Mutating a minibinder against the disulfide oxidoreductase YuzD

The target is the disulfide oxidoreductase YuzD from Bacillales.

Target sequence: MKQKASLLVIGRHAPCPSCVSSPSSVETHEWLNAAISRKFPDQPFESQYIDVDNQMELEEDIQAYVQAVLNDDYFYPLVVLNNTIVAEGVPRLKPIIKAFEDIGYVPQTDLRS

Starting binder: QSAAEILKEILEKLLEEAEGSKDKNYRVELRFYRRLYNRIVQARKASDYEEIVKFILEQFADDLDDEELRAIEEALEEQ

Co-folded model of the target and the binder:
Amino acid sequence: MKQKASLLVIGRHAPCPSCVSSPSSVETHEWLNAAISRKFPDQPFESQYIDVDNQMELEEDIQAYVQAVLNDDYFYPLVVLNNTIVAEGVPRLKPIIKAFEDIGYVPQTDLRS
Amino acid sequence: QSAAEILKEILEKLLEEAEGSKDKNYRVELRFYRRLYNRIVQARKASDYEEIVKFILEQFADDLDDEELRAIEEALEEQ
Repeated sequence: MKQKASLLVIGRHAPCPSCVSSPSSVETHEWLNAAISRKFPDQPFESQYIDVDNQMELEEDIQAYVQAVLNDDYFYPLVVLNNTIVAEGVPRLKPIIKAFEDIGYVPQTDLRS
Repeated sequence: QSAAEILKEILEKLLEEAEGSKDKNYRVELRFYRRLYNRIVQARKASDYEEIVKFILEQFADDLDDEELRAIEEALEEQ
């Protein structure tokens, strides 16, 4: 039985001055949405981006992740799938795709079609 | 021809082919990799190109055909 996936990306708008070439947290979120959607066609998932510097009232679990990023406990963007951290910093697609498979998503084997 | 130049040519070809595609997610991914590559070119030394090429291959290799992959990998080994 498949669990409903809830993807949460917690990041910052401001780029790192010494890491100008790194993707932004927002670009990373857009990229993950696109890549995951292509790998799991017709299998919707929830996806949310949270900017730690411009946040509103949040649920306690989400606020805890935001506070952890603000405290430098993790590199941002922090990527959370169903209350499990699956990446920090620059994500790699294979571990995230595997995490989706582990909760019941079925990957497409031919991406270039 | 460097691995970076080969990858850039492949990404631009794929983007051109994808312009009429209904697969918006494919275009988002391709544009992300192009932005990443172009940002490095503007800001960094040539050694940084190999790191970004390897990153893109890790994420995007399944979308490349065997000839494209072989060409990039062979170019990486020549340096």

All structures and outcomes described here come from computation, and none was measured in an experiment.

1. What does I40->F do in the binder's second helix? Result: The variant ranks better than the starting design and becomes the template. Isoleucine rests against the target's S21, whereas phenylalanine only grazes it in this model, and the binder's E29 loses a hydrogen bond to the backbone of target A35. These contacts do not explain the gain.

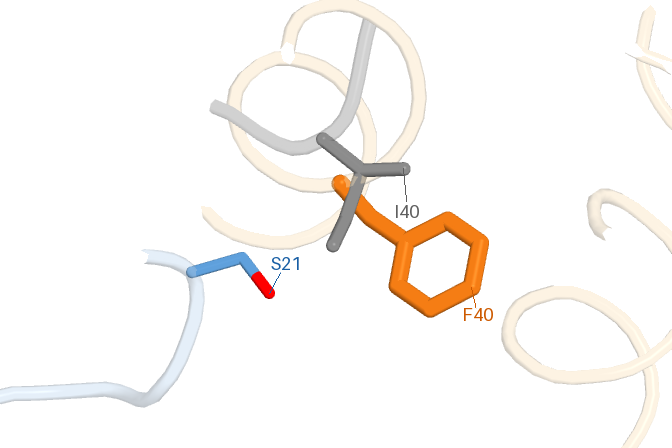
The binder's I40->F beside target S21, with the old side chain in gray, the new one in orange and the target in blue. In every panel, a dashed line is a polar contact in that particular model; the text counts only contacts that most of the models share.

2. What happens with E29->W, earlier in the same helix? Result: It ranks far worse, and the template stays. The glutamate lies against target A34 and A35 and forms a salt bridge with target R38, but with tryptophan no reliable bound arrangement emerges. A large, rigid ring may not fit so close to the target's helix.

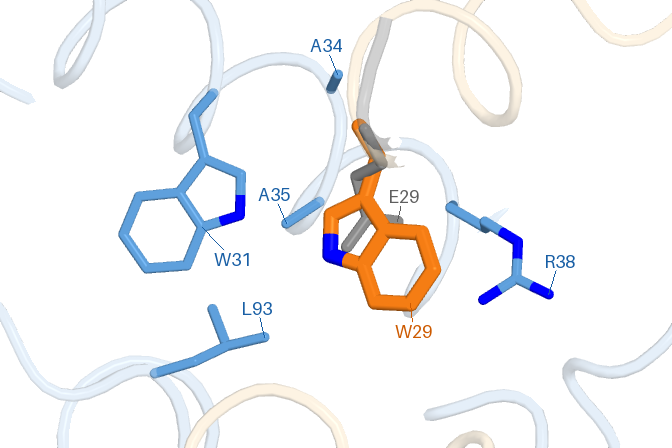
E29->W with target W31, A34, A35, R38 and L93.

3. How does the binder respond to E29->D together with F55->M in helix 3? Result: The pair is predicted to impair binding severely and is dropped. The complex cannot be modelled with confidence. Aspartate keeps the charge but has less reach toward target A34, A35 and R38, while methionine replaces a ring that lay against target V90 and R92. Either mutation could be responsible.

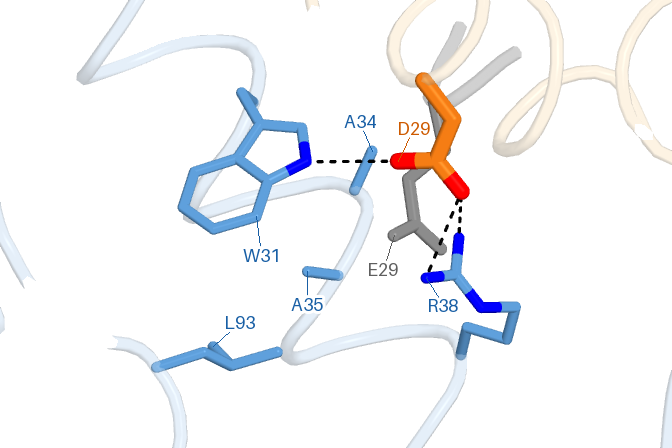
E29->D with target W31, A34, A35, R38 and L93.

4. What about L64->Q, in the loop after helix 3? Result: The modelled interaction gets weaker, so leucine stays. Both side chains merely brush target R112, but their neighbors in the binder suffer: D63 loses touch with target L111, and D65 loses its salt bridge to R112. The leucine may help hold this loop in position.

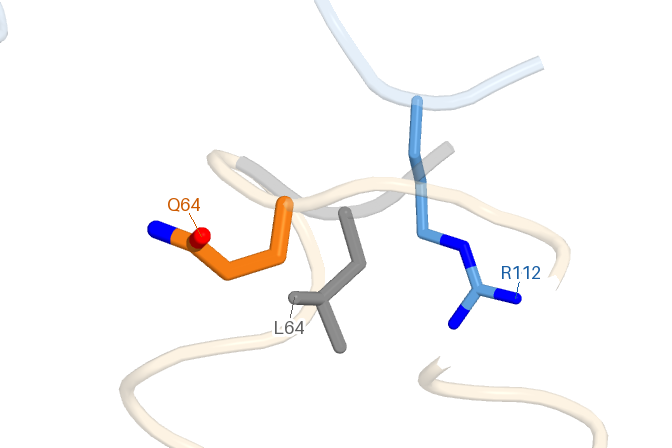
L64->Q beside target R112.

5. What follows from N25->H and F32->E, both in helix 2? Result: This variant ranks far below the template and is set aside. No dependable binding geometry is found. In the template, N25 meets target A34 and R38, and F32 lies across target P23, E27 and W31. An acid next to E27, in place of a hydrophobic ring, is a plausible cause, though the histidine may also contribute.

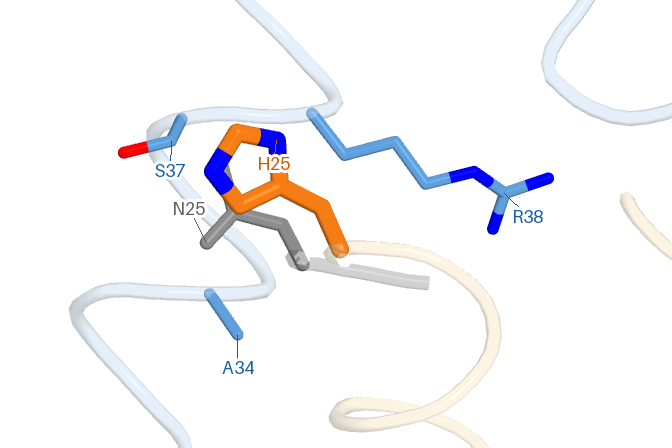
N25->H with target A34, S37 and R38.

6. What is the effect of E68->Q in helix 4? Result: Predicted binding falls sharply, and glutamate is retained. E68 forms a salt bridge with target R112, while glutamine, similar in size but neutral, finds no lasting partner. The binder's D65 also loses its salt bridge to R112, and D63 its backbone hydrogen bond. The charge seems to secure a whole cluster of contacts around this arginine.

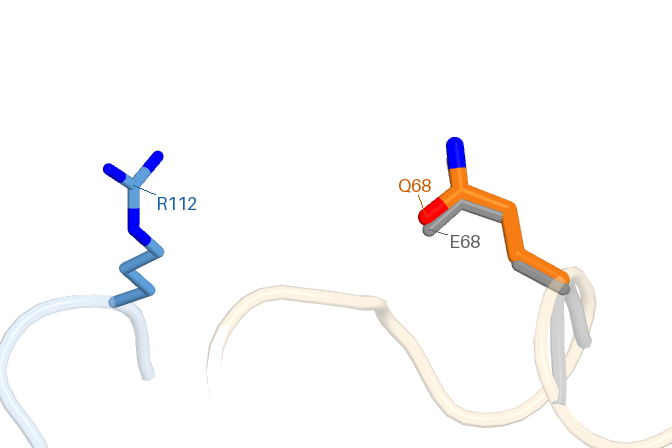
E68->Q beside target R112.

7. How does Y33->I fare in the middle of helix 2? Result: The modelled interaction becomes much weaker, and the template is unchanged. Tyrosine both lies against target W31 and hydrogen bonds to it, whereas isoleucine hardly reaches it. The binder's Q59 also loses its side-on contact with target L93. New contacts from binder F32 to target T28 and binder R35 to target E27 do not compensate, suggesting that W31 needs the reach and polar tip of tyrosine.

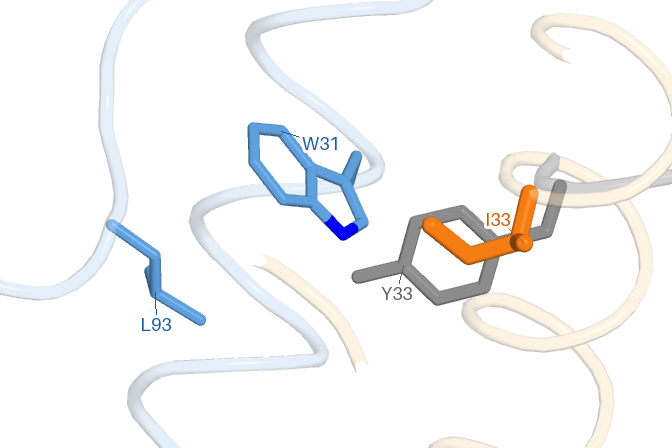
Y33->I with target W31 and L93.

8. What happens when F32->V is combined with R39->H in helix 2? Result: The combination ranks far worse and is discarded. Valine keeps target W31 but gives up P23 and E27. Histidine makes no stable contact, where arginine touched target S21 and paired with E27. Binder V28 gains target E30, while binder Q59 loses target R92. Both mutations remove contacts around E27, so their shares of the loss cannot be separated.

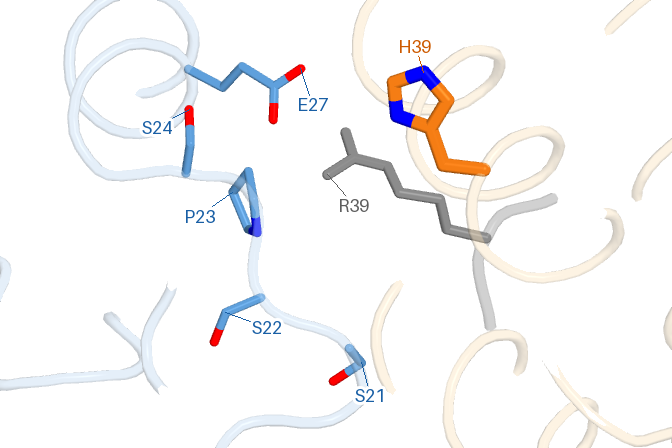
R39->H with target S21, S22, P23, S24 and E27.

9. And what does F32->L do alone? Result: It is predicted to impair binding, so phenylalanine remains. Leucine holds on to target E27 and W31 but misses P23, and binder V28 again picks up target E30. Hydrophobicity alone appears insufficient here, probably because it takes the broad ring to span from P23 to W31.

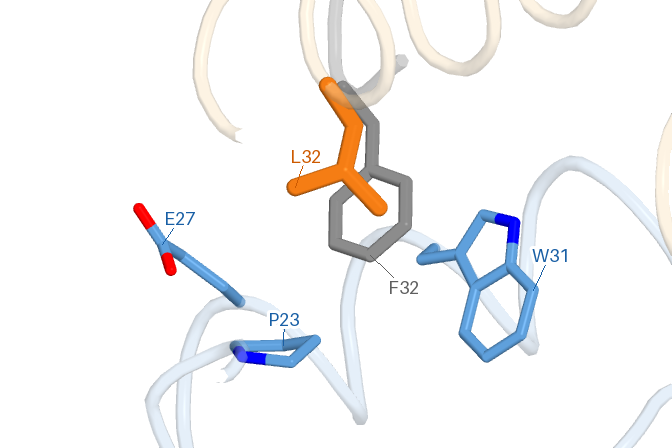
F32->L with target P23, E27 and W31.

10. What comes of D48->E and F55->Y, both in helix 3? Result: The modelled interaction gets stronger, and both mutations enter the template. Neither acid at position 48 engages the target consistently. Tyrosine keeps the ring's contacts with target V90 and R92 and adds a hydrogen bond to the backbone of P91. Elsewhere, binder R35 settles against target E27, and binder Q59 loses target R92. The new hydroxyl is the likelier source of the gain, although no variant isolates it.

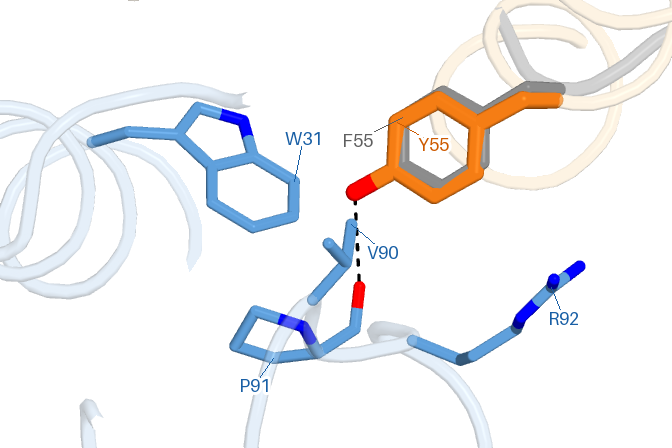
F55->Y with target W31, V90, P91 and R92.

11. What does N25->D change near the start of helix 2? Result: The ranking is about the same, and the template keeps asparagine. Aspartate touches target A34 and R38 just as asparagine does, and its charge yields no new salt bridge. Farther along, binder F40 slips away from target S21. Either small polar side chain seems acceptable at position 25.

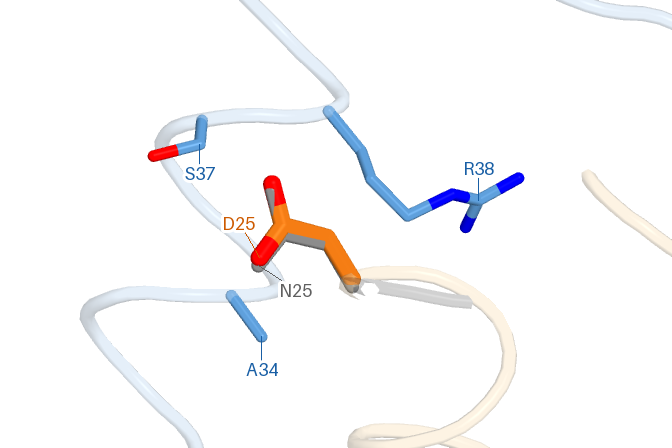
N25->D with target A34, S37 and R38.

12. How does the binder take Q59->N in helix 3? Result: The variant ranks worse and is not adopted. Asparagine, shorter by a methylene, still touches target W31 and L93 and still hydrogen bonds to the L93 backbone. The visible loss is remote, where binder R35 no longer nestles against target E27. The local contacts offer no clear explanation.

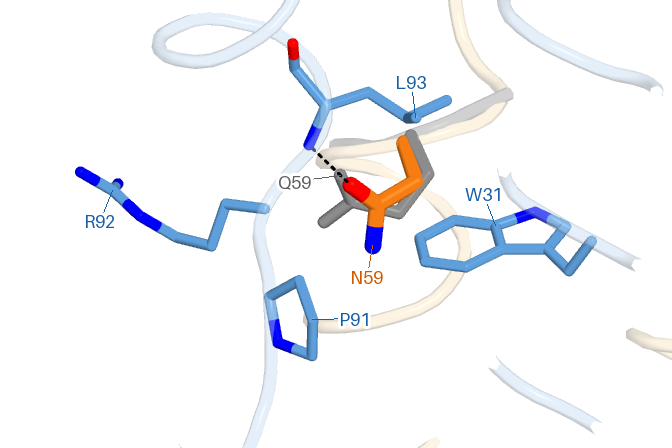
Q59->N with target W31, P91, R92 and L93.

13. What about N25->K together with E29->P in helix 2? Result: Predicted binding is greatly impaired, and neither mutation is kept. Lysine trades target A34 for S37 and stays beside R38, a like charge. Proline touches target W31, A34 and A35 but loses the salt bridge to R38. Farther along, binder F32 and R39 lose their hold on target E27, and R39 its hydrogen bond to the S22 backbone. Proline may distort the helix, though charge repulsion from the lysine could matter too.

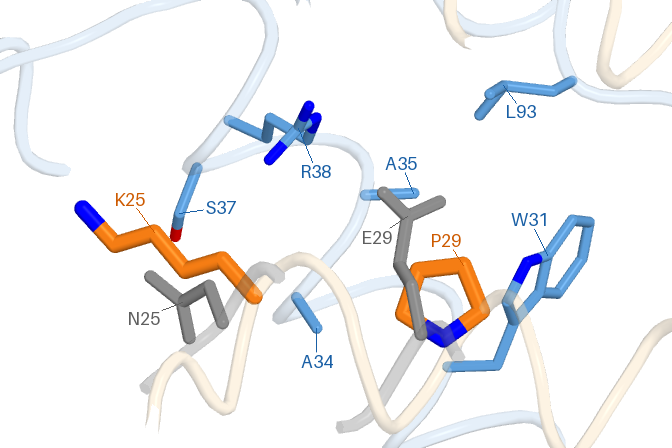
E29->P and N25->K with target W31, A34, A35, S37, R38 and L93.

14. What happens when Y26->M in helix 2 accompanies Q59->N? Result: The modelled interaction is essentially unchanged, and the template stands. Methionine lies against target R38 as tyrosine did, and asparagine preserves the contacts with target W31 and L93. Binder L36 gains target S22, while binder Y55 loses target R92. Since Q59->N alone ranks worse, methionine may offset it, but the contacts do not show how.

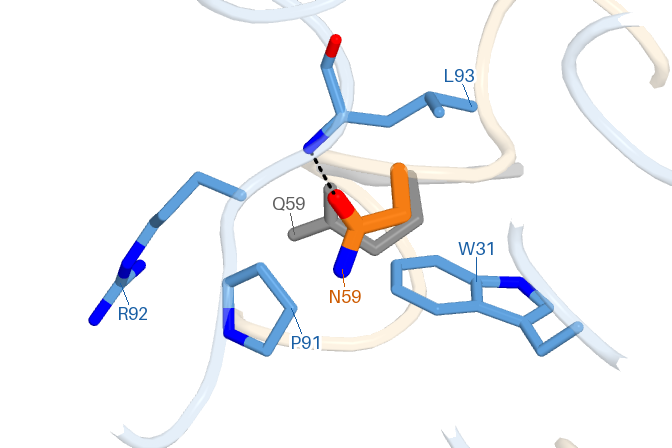
Q59->N with target W31, P91, R92 and L93.

15. What do D62->W and D63->F do at the end of helix 3? Result: They rank far worse, so both aspartates stay. D62 only skims target K39, L111 and R112, while D63 forms a salt bridge with target R38. The new rings both lean on R38, and the backbone hydrogen bond from position 63 to R112 survives, but the salt bridge goes, as does the hydrogen bond from binder R44 to target S21. This basic patch probably prefers acids to aromatic bulk, though neither mutation is tested alone.

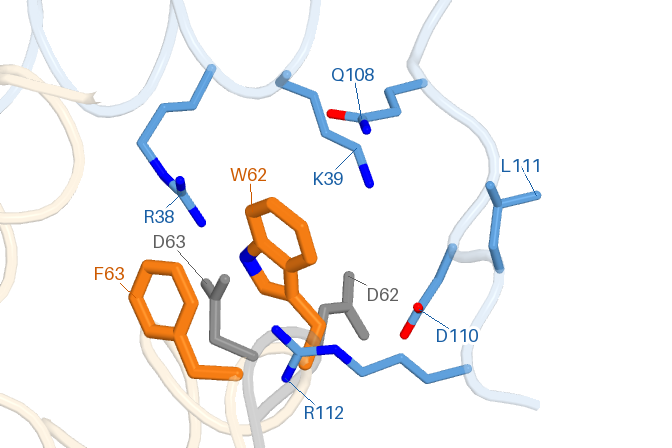
D62->W and D63->F with target R38, K39, Q108, D110, L111 and R112.

16. What is the effect of R27->M in the binder's helix 2? Result: The modelled interaction weakens, and arginine is kept. Neither side chain has a persistent contact with the target, yet binder D23 loses its salt bridge to target R38. The effect is presumably indirect, perhaps through the positioning of the loop that carries D23.

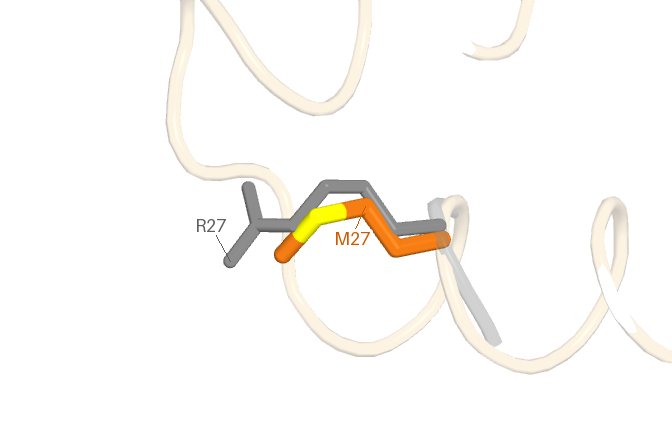
R27->M, with no target residue close enough to be drawn.

17. How does E29->M in helix 2 fare alongside A61->E in helix 3? Result: The variant ranks about level with the template and does not replace it. Methionine keeps target A34 and A35 and lies along R38 without a salt bridge. Glutamate 61 pairs with target K94, where alanine made no regular contact, and binder R39 loses its hydrogen bond to the target's S22 backbone. Position 29 can apparently do without its charge if the side chain is long and flexible, although the new salt bridge may be masking a cost.

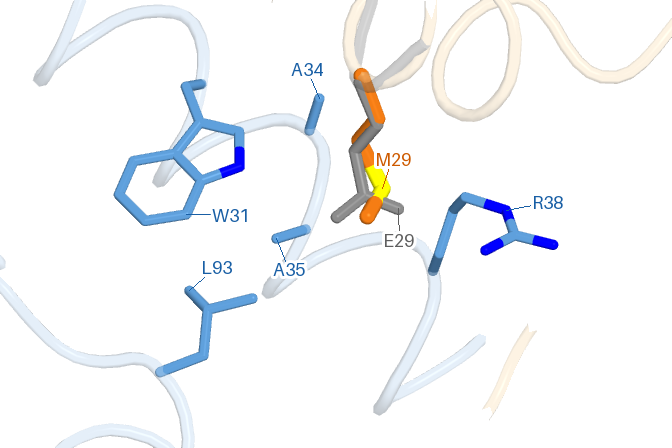
E29->M with target W31, A34, A35, R38 and L93.

The best design overall is variant 10, which carries I40->F, D48->E and F55->Y. It ranks far better than the starting binder, and its interface is predicted with confidence.

Final binder: QSAAEILKEILEKLLEEAEGSKDKNYRVELRFYRRLYNRFVQARKASEYEEIVKYILEQFADDLDDEELRAIEEALEEQ

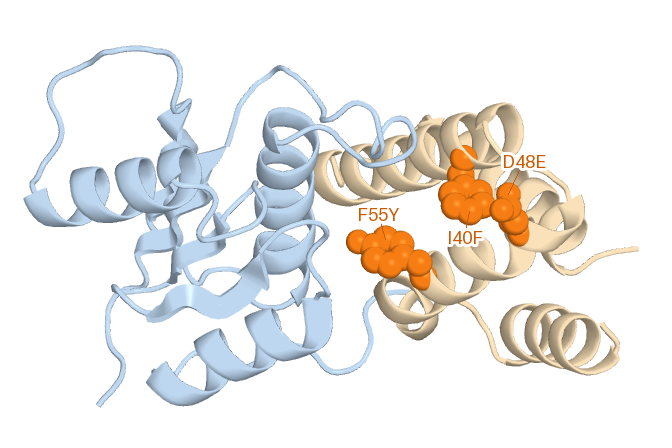
The final complex, with the target in pale blue, the binder in pale orange and the side chains that differ from the start as orange spheres.

What does this target want from a binder? Around target W31, the predictions favor aromatic side chains: phenylalanine at binder position 32, reaching across to P23, and tyrosine at 33, supplying a hydrogen bond. Glutamine at 59 is preferred beside target W31 and L93, and tyrosine at 55 suits the V90 to R92 loop, where it can bond to the backbone. Phenylalanine is favored over isoleucine at 40, for reasons that remain unclear.

Around this center, the models favor complementary charges. Binder R35 and R39 face target E27, binder E58 meets target R92, binder D23, E29 and D63 surround target R38, and binder D65 and E68 hold target R112. Position 29 appears to need a long, flexible side chain, while 25 accepts asparagine or aspartate.

The predictions argue against smaller aliphatic residues at 32 and 33, tryptophan at 29 and a neutral glutamine at 68. On the less certain evidence of paired mutations, they also disfavor proline in helix 2 and aromatic rings at 62 and 63. Binder R27 and L64 are best preserved too, since replacing either is predicted to weaken binding even though they have little direct contact with the target.